# Side-chain swaps in a minibinder against a Rhodomicrobium pyrophosphatase

A lone phenylalanine, set in a loop beside a helical surface rich in acidic residues, marks this site on the nucleoside triphosphate pyrophosphatase of Rhodomicrobium. A 73-residue minibinder faced the site with two helices. All structures and changes in binding described here were predicted, and none was measured.

Target sequence: MQSDYPEIILASASPTRAAILASAGLRFHTQPSMVDEAEEHKHFARNIAPPDVALALARLKADNVLEAEPGAIVIGADQVLAVGNEILQKPRSQEEARGQLLKLRGRQHQLHSAAVLLHRGHVAQFVDTATLTMRDFTDDFLDWYMETAGEGVQTSVGAYHIEGLGIHLFSEVKGDYFTILGMPIVPLLEELRRISVLKR

Starting binder sequence: MRRRLTREEIAYYRRLLRSFEEEYDRMTREGREAIRRNGGDPELAREFRRARLQFYALYLSLRRDFRERLAAR

Structure prediction before any mutation:
């Protein structure tokens, strides 16, 4: 199914992204990027579209790892949550997490998941978007959610993991499940086939 | 603004996008070299990373505009 060479490196510390690639049967190593994502978000111009922010950060992470492993295929990835043109960051506290959920309550938001594949000067870029609608849940539900999820509300942007308790927040989920989890896996696999790393 | 792009306009935008890609690669190489010459100064490295990120984001915005104009045919 997969060529022995070149090696694939996932430039991400995300266990979820690694699990997605592993479940697809890919052989790869992980090498987290040394990029401080929260710091880099602060420096985007206000008028840059959210999916372009995700692509730029995915590219930066892949570039960082490729420098150390120039012969490899390097996959960088990033996901941004946008409500309108506002990008939310991973909450830094329980209070911030609650504030994000109040901002999203009863509204639609988008998850833009980007992946960049680099190999010996070759650059391929992918972004896919999921659109999610949160229920207009009550304050009592929100209190229960925050208590039950505990510190888990601080581990993901938007204060949710849709694969867990977070599914209770939504009235509608439109888009590819892997994209929601943080990886536009289908176009990524097609590119690996196009460059003959995977069997057609 | 929704008018159809001509073949010449399409060729122009494609050349422009390629020049942005080449400039990004140049910024990456030159930044890496400058950081090396300055002993790997982390503040200089951060400044070059920021400049490259902002430039690449502008490139992506141009690419999005072009693709939207192509799709409007």
């Amino acid at each position: 199914m997969q060529s022995d060479y070149p090696e694939i490196i996932l430039a991400s510390a995300s266990p979820t992204r690694a699990a997605i690639l592993a479940s697809a049967g890919l052989r790869f190593h992980t090498q987290p990027s040394m990029v401080d994502e929260a710091e880099e978000h602060k420096h985007f111009a206000r008028n840059i579209a959210p999916p372009d922010v995700a692509l730029a950060l995915a590219r930066l992470k892949a570039d960082n790892v490729l420098e150390a492993e120039p012969g490899a295929i390097v996959i960088g990835a990033d996901q941004v949550l946008a409500v309108g043109n506002e990008i939310l960051q991973k909450p830094r506290s329980q209070e911030e997490a609650r504030g994000q959920l109040l901002k999203l309550r009863g509204r639609q938001h988008q998850l833009h998941s980007a992946a960049v594949l680099l190999h010996r000067g070759h650059v391929a870029q992918f972004v896919d978007t999921a659109t999610l609608t949160m229920r207009d849940f009550t304050d009592d539900f929100l209190d229960w959610y925050m208590e039950t999820a505990g510190e888990g509300v601080q581990t993901s942007v938007g204060a949710y993991h849709i694969e867990g308790l977070g599914i209770h927040l939504f009235s509608e989920v439109k888009g590819d499940y892997f994209t929601i989890l943080g990886m536009p896996i289908v176009p990524l696999l097609e590119e690996l086939r196009r460059i003959s790393v995977l069997k057609r | 603004m929704r008018r159809r792009l001509t073949r010449e306009e399409i060729a122009y935008y494609r050349r422009l996008l390629r020049s942005f890609e080449e400039e990004y690669d140049r910024m990456t190489r030159e930044g890496r070299e400058a950081i090396r010459r300055n002993g790997g100064d982390p503040e200089l490295a951060r400044e070059f990373r920021r400049a490259r990120l902002q430039f690449y984001a502008l490139y992506l915005s141009l690419r999005r505009d072009f693709r939207e104009r192509l799709a409007a045919r």

## The centre of helix 2

Introduced into the starting design, A57H produced a large loss in predicted binding. Binder Ala57 had rested against the target's loop residues Phe44 and Ile48, whereas the mutant could not be placed reliably. The larger, more polar imidazole probably did not fit against this hydrophobic loop.

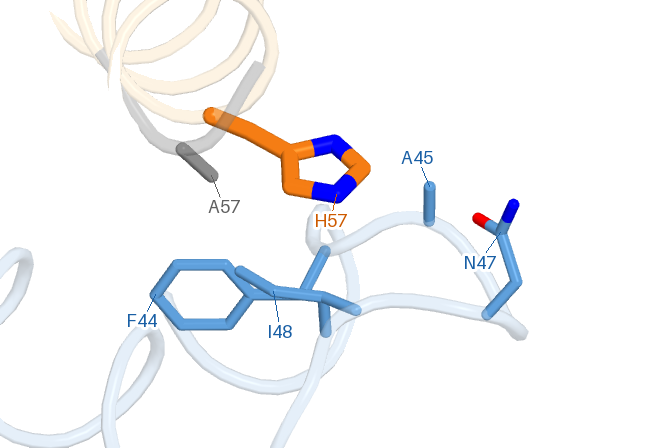
A57H beside target Phe44 and Ile48, with the old side chain gray, the new one orange and target residues blue. Throughout, dashed lines are the polar contacts of just the one model drawn; the text follows the consensus of the predictions, so the two can differ.

R46N+Y56T was assessed as a probably worse binder. Binder Arg46 had only grazed target Glu39, but binder Tyr56 had lain against target Ala56 and Arg59 and hydrogen-bonded to Arg59 and Gln125. No dependable complex emerged. Threonine's lack of a ring and shorter reach are a plausible cause, although neither swap was tested alone.

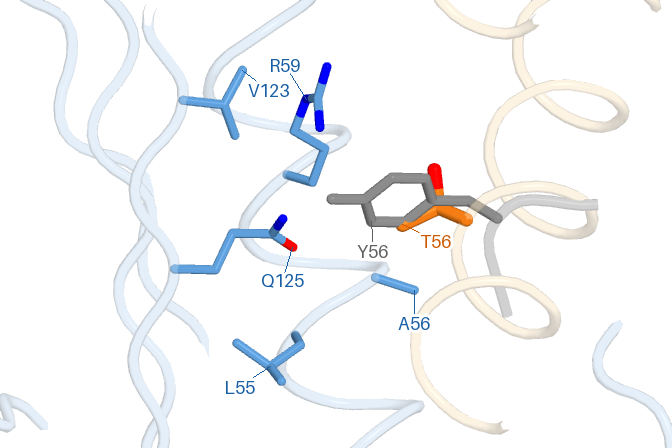
Y56T with target Ala56, Arg59 and Gln125.

## The acidic patch at target Asp63 and Glu67

R32F was flagged as a large gain in predicted affinity and was carried forward. On binder helix 1, Arg32 had both leaned on target Glu67 and formed a salt bridge with it. Phe32 kept the packing while binder Arg36 took over the bridge, so the ring may have supplied a firm surface without costing a charge pair. Binder Leu53 lost its contact with target Leu60.

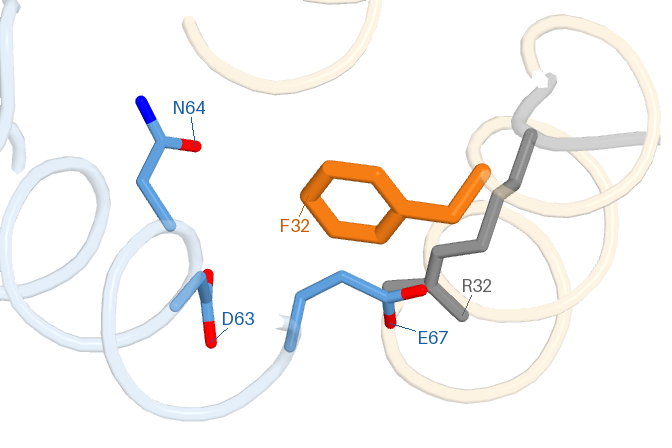
R32F with target Asp63, Asn64 and Glu67.

The R52L+S61D mutant was predicted to bind far more weakly than the best design so far. On helix 2, Leu52 gave up the arginine's salt bridge to target Asp63, while Asp61 replaced a marginal serine contact with a negative charge near target Asp52. Binder Arg50 also lost its bonds to target Glu39 and His43. Lost attraction and new repulsion may both have contributed.

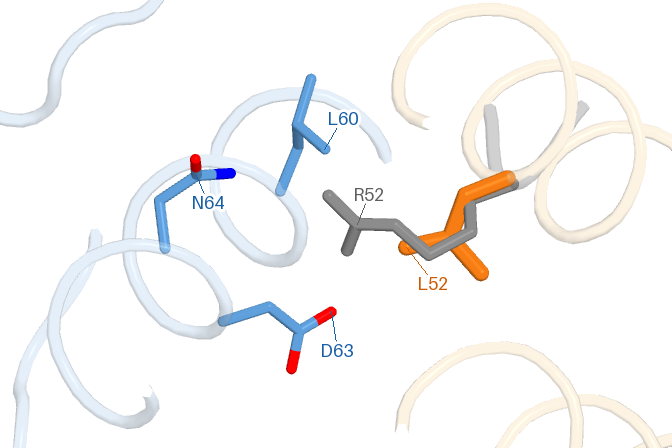
R52L with target Leu60, Asp63 and Asn64.

## The target helix from Asp52 to Asp63

With L60R+R63L introduced, modelled affinity fell sharply. Binder Leu60 had nestled against target Asp52, Leu55 and Ala56, while binder Arg63 only brushed target Leu55 and Gln125. The mutant's position was uncertain. A long, charged side chain probably suited the largely nonpolar seat of Leu60 poorly, despite the nearby aspartate.

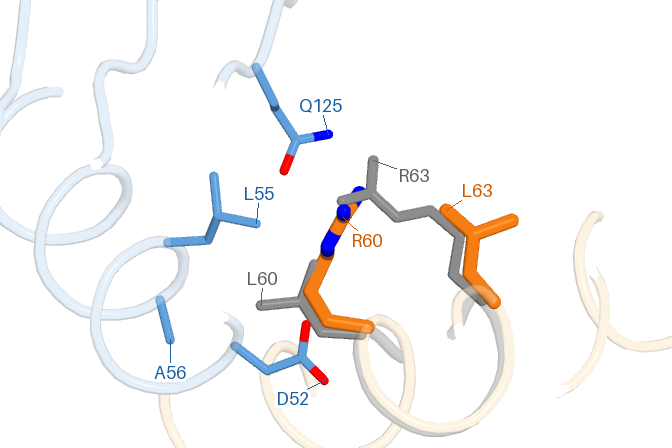
L60R+R63L with target Asp52, Leu55, Ala56 and Gln125.

Made in the same background, L60K+R64L produced a large loss in computed binding. It again put a charge in place of binder Leu60, and it removed binder Arg64, which had touched target Ala49 and paired with Asp52. No reliable arrangement was found, and either loss could have been responsible.

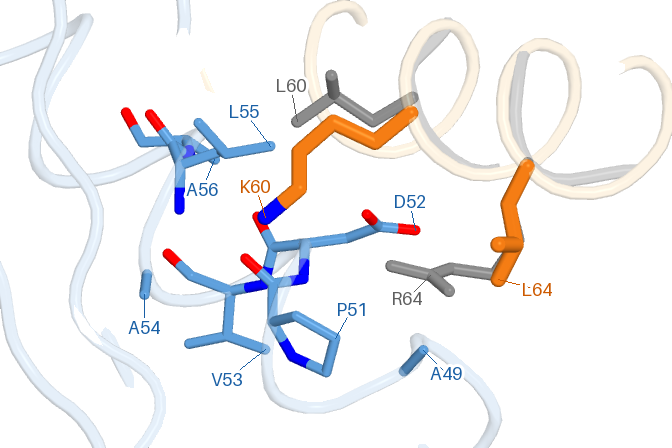
L60K+R64L laid onto the earlier design's pose, near target Ala49, Asp52, Leu55 and Ala56.

R52V+L60F was rated a much worse binder in the prediction. Valine could not reproduce the bridge from binder Arg52 to target Asp63, and phenylalanine, though hydrophobic, may have been too bulky for the leucine's place beside target Leu55 and Ala56. Without a trustworthy complex, both explanations remained tentative.

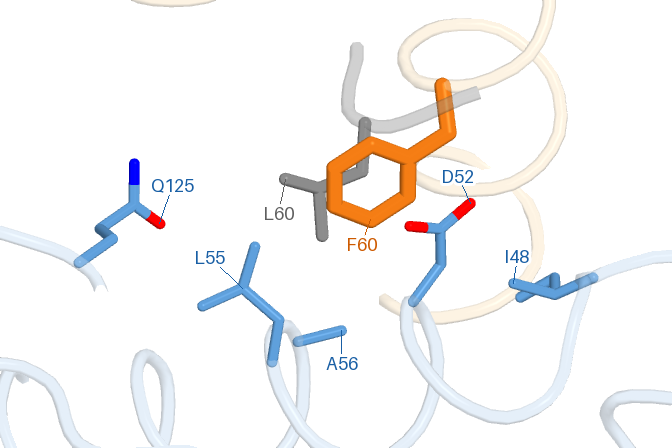
L60F with target Asp52, Leu55 and Ala56.

Y24D+Y59L was marked as a large expected loss of affinity. On binder helix 1, Tyr24 had lain along target Arg59 and hydrogen-bonded to Asp63, whereas binder Tyr59 scarcely reached target Gln125. The mutant had no well-defined placement. Aspartate would remove the ring's packing and bring a like charge toward Asp63, making Y24D the likelier cause.

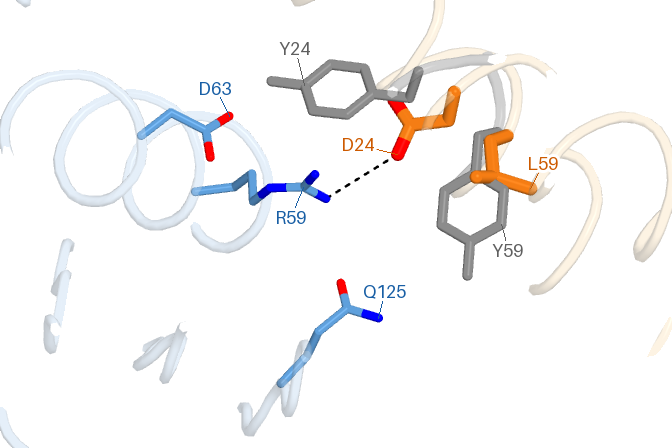
Y24D+Y59L with target Arg59, Asp63 and Gln125.

## The two flanks at target His43 and Glu67

The Q54H mutant was about equal to the best design so far in predicted binding and was not kept. Binder Gln54 had only skimmed target His43, and the new histidine hydrogen-bonded to that residue's backbone. Such a bond may do little more than replace one with water.

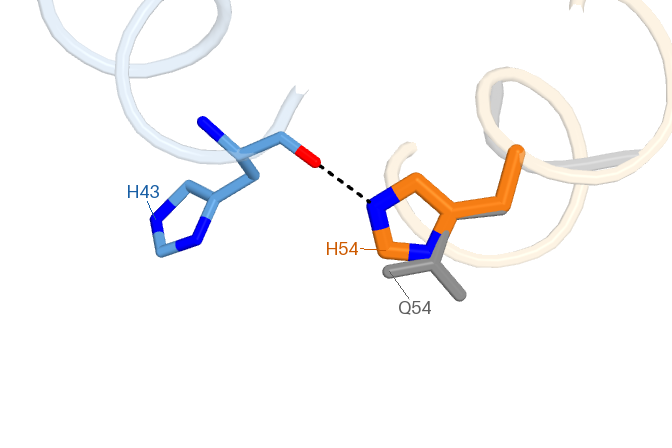
Q54H with target His43.

With R36Q+R50H introduced, computed affinity fell. Binder Gln36 lost the salt bridge to target Glu67. Binder His50 still leaned on target His43 but lacked the arginine's hydrogen bond to it and its bridge to Glu39. The acidic surface appeared to prefer long, positive side chains, though the two effects were not separated.

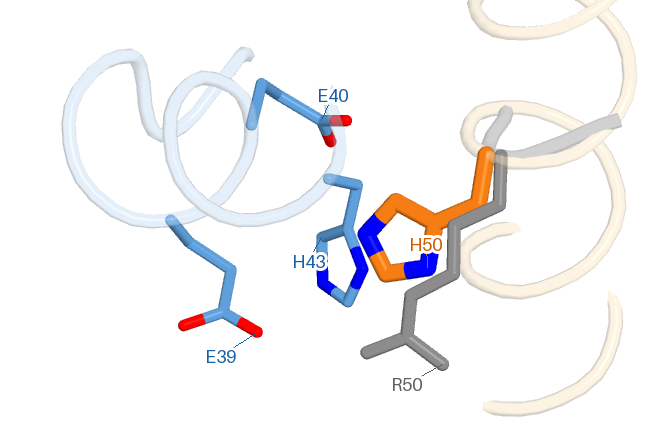
R50H with target Glu39, Glu40 and His43.

Introduced into the best design so far, R36H+L53M produced a loss in predicted binding. Binder His36 also failed to hold target Glu67. Binder Met53 kept the leucine's contacts with target Glu40 and Phe44 but traded Ala56 for Leu57 and Leu60. The missing bridge, shared with the preceding mutant, could account for the loss, so methionine's own effect remained unknown.

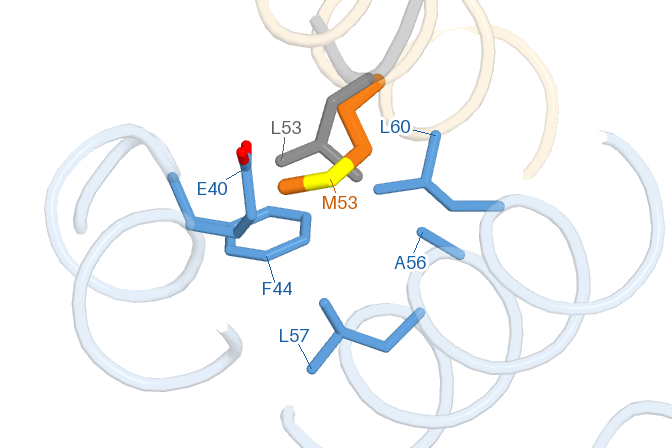
L53M with target Glu40, Phe44, Ala56, Leu57 and Leu60.

F32L+R52E was assessed as a far worse binder in the model. Binder Leu32 still touched target Glu67, but Glu52 made no lasting contact where arginine had paired with target Asp63. The bridges from binder Arg36 and Arg49 to target Glu67 and Glu40 also vanished, although binder Arg50 picked up Glu40. Charge reversal beside an acidic patch, the smaller side chain at position 32, or both may have unsettled the interface.

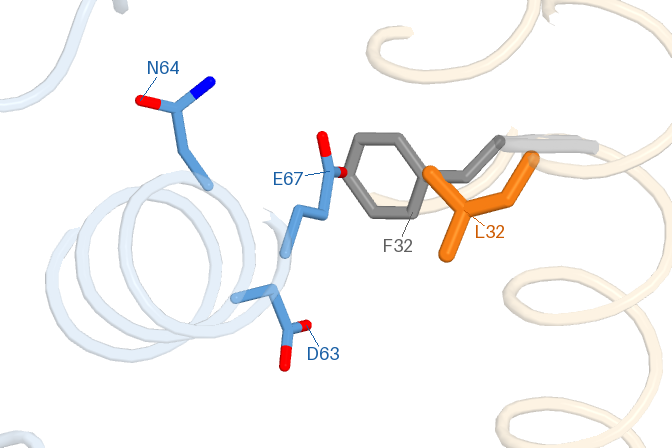
F32L with target Asp63, Asn64 and Glu67.

## The surface around target Phe44

R52E+L53P was flagged as a steep drop in predicted affinity. Besides reversing the charge opposite target Asp63, it removed binder Leu53 from its place against target Glu40, Phe44 and Ala56. No credible complex was obtained. Proline lacks a backbone amide hydrogen and may also have distorted helix 2 at the heart of the interface.

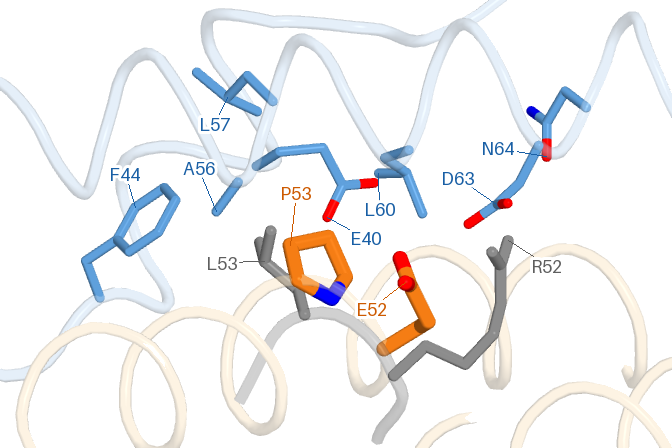
R52E+L53P laid onto the earlier design's pose, near target Glu40, Phe44, Ala56 and Asp63.

The E21P+A57G mutant was essentially no different from the best design so far in modelled binding and was set aside. Binder position 21, on helix 1, made no persistent target contact before or after. Gly57 gave up the alanine's packing on the target loop and only grazed Ile48, suggesting that the methyl group was dispensable.

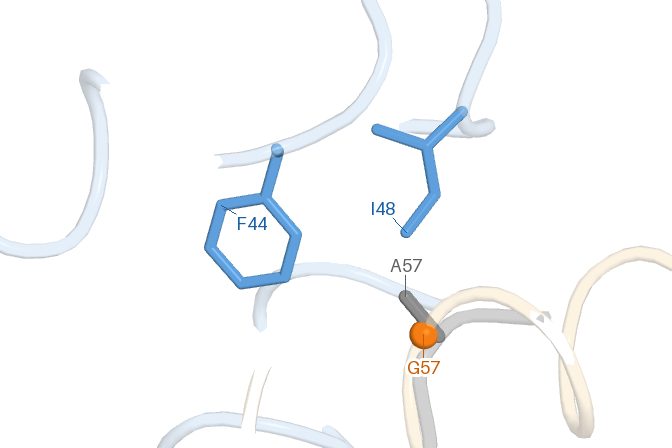
A57G with target Phe44 and Ile48.

## Helix 1 and the interface margins

With T28V+A72I introduced, predicted affinity rose, and both swaps were carried forward. Binder Val28, like the threonine, lay just within reach of target Asp63, while position 72, in a binder loop, stayed clear of the target. Binder Arg52 now rested on target Leu60 instead of bridging to Asp63, and binder Arg50 lost its bridge to target Glu39. These contacts did not readily explain the gain.

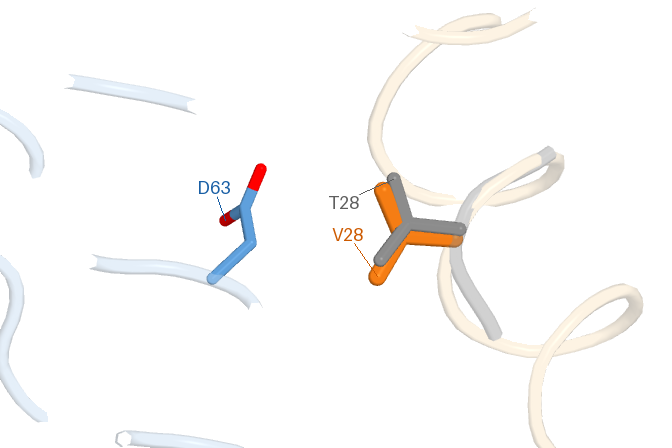
T28V with target Asp63.

Added to this new background, D25E+A57G produced a further gain in computed binding and was retained. Binder Glu25 preserved the aspartate's salt bridge to target Arg59, and Gly57 again kept only a faint contact with target Ile48. Binder Val28, Arg49 and Gln54 gained packing against target Asp63, Glu40 and His43, respectively. The longer acid and smaller residue 57 may together have let the helices settle more closely.

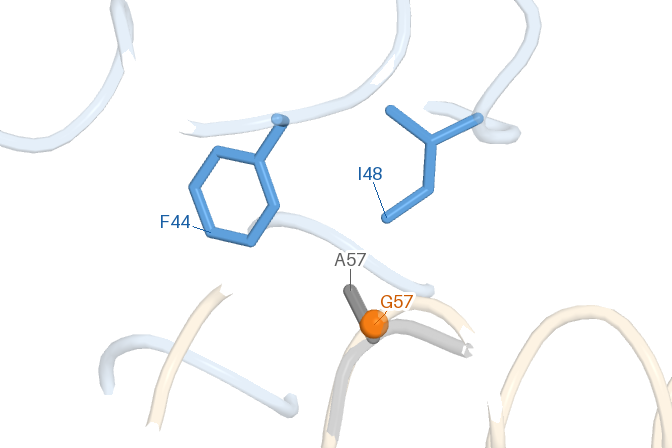
A57G beside target Phe44 and Ile48.

R46K+F66Y was predicted to be a neutral change and was not adopted. On helix 2, Lys46 just brushed target Glu39, where the arginine had made no stable contact, and neither ring at binder position 66 engaged the target. Both were conservative swaps at peripheral positions.

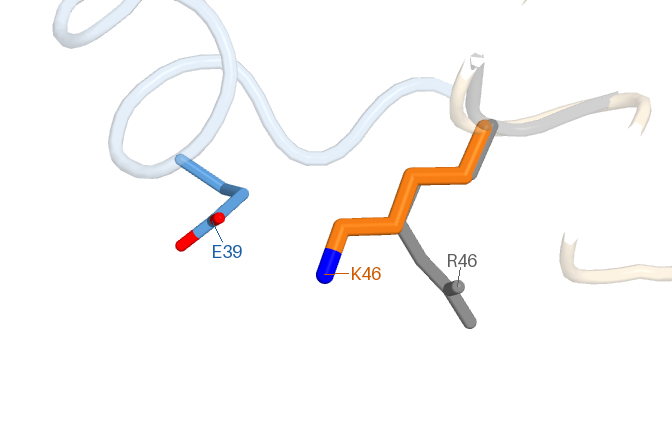
R46K with target Glu39.

## The whole interface

The best design overall carried D25E+T28V+R32F+A57G+A72I. It was predicted to bind far better than the starting design, and its interface was modelled with confidence.

Final binder sequence: MRRRLTREEIAYYRRLLRSFEEEYERMVREGFEAIRRNGGDPELAREFRRARLQFYGLYLSLRRDFRERLAIR

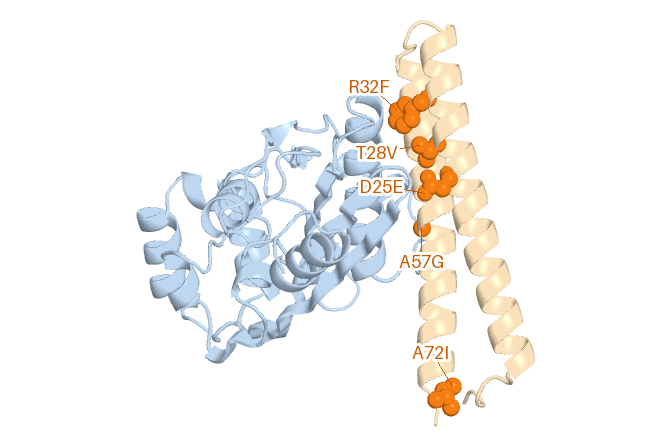
The final complex, with the target pale blue, the binder pale orange and side chains that differ from the start as orange spheres.

The predictions favored a core on binder helix 2, with leucine at 53 against target Phe44, tyrosine at 56 reaching target Arg59 and Gln125, and leucine at 60 against target Leu55 and Ala56. Position 57 called for a very small residue, alanine or glycine. On helix 1, phenylalanine at 32 was the only gain traced to a single swap. It was accompanied by tyrosine at 24 and valine at 28, all three contacting target Asp63.

Around this core, the predictions favored complementary charges: binder arginines at 36, 49 and 64 opposite target Glu67, Glu40 and Asp52, and an acid at 25 opposite target Arg59. Binder Arg52 appeared worth keeping, although it was only ever replaced alongside another swap and its salt bridge was absent from the final design. Bulk at 57 was disfavored, judging from histidine. On the less direct evidence of paired swaps, so were charged or aromatic residues at 60, acids at 24, 52 or 61, proline at 53, and removal of Arg36 or the Tyr56 ring.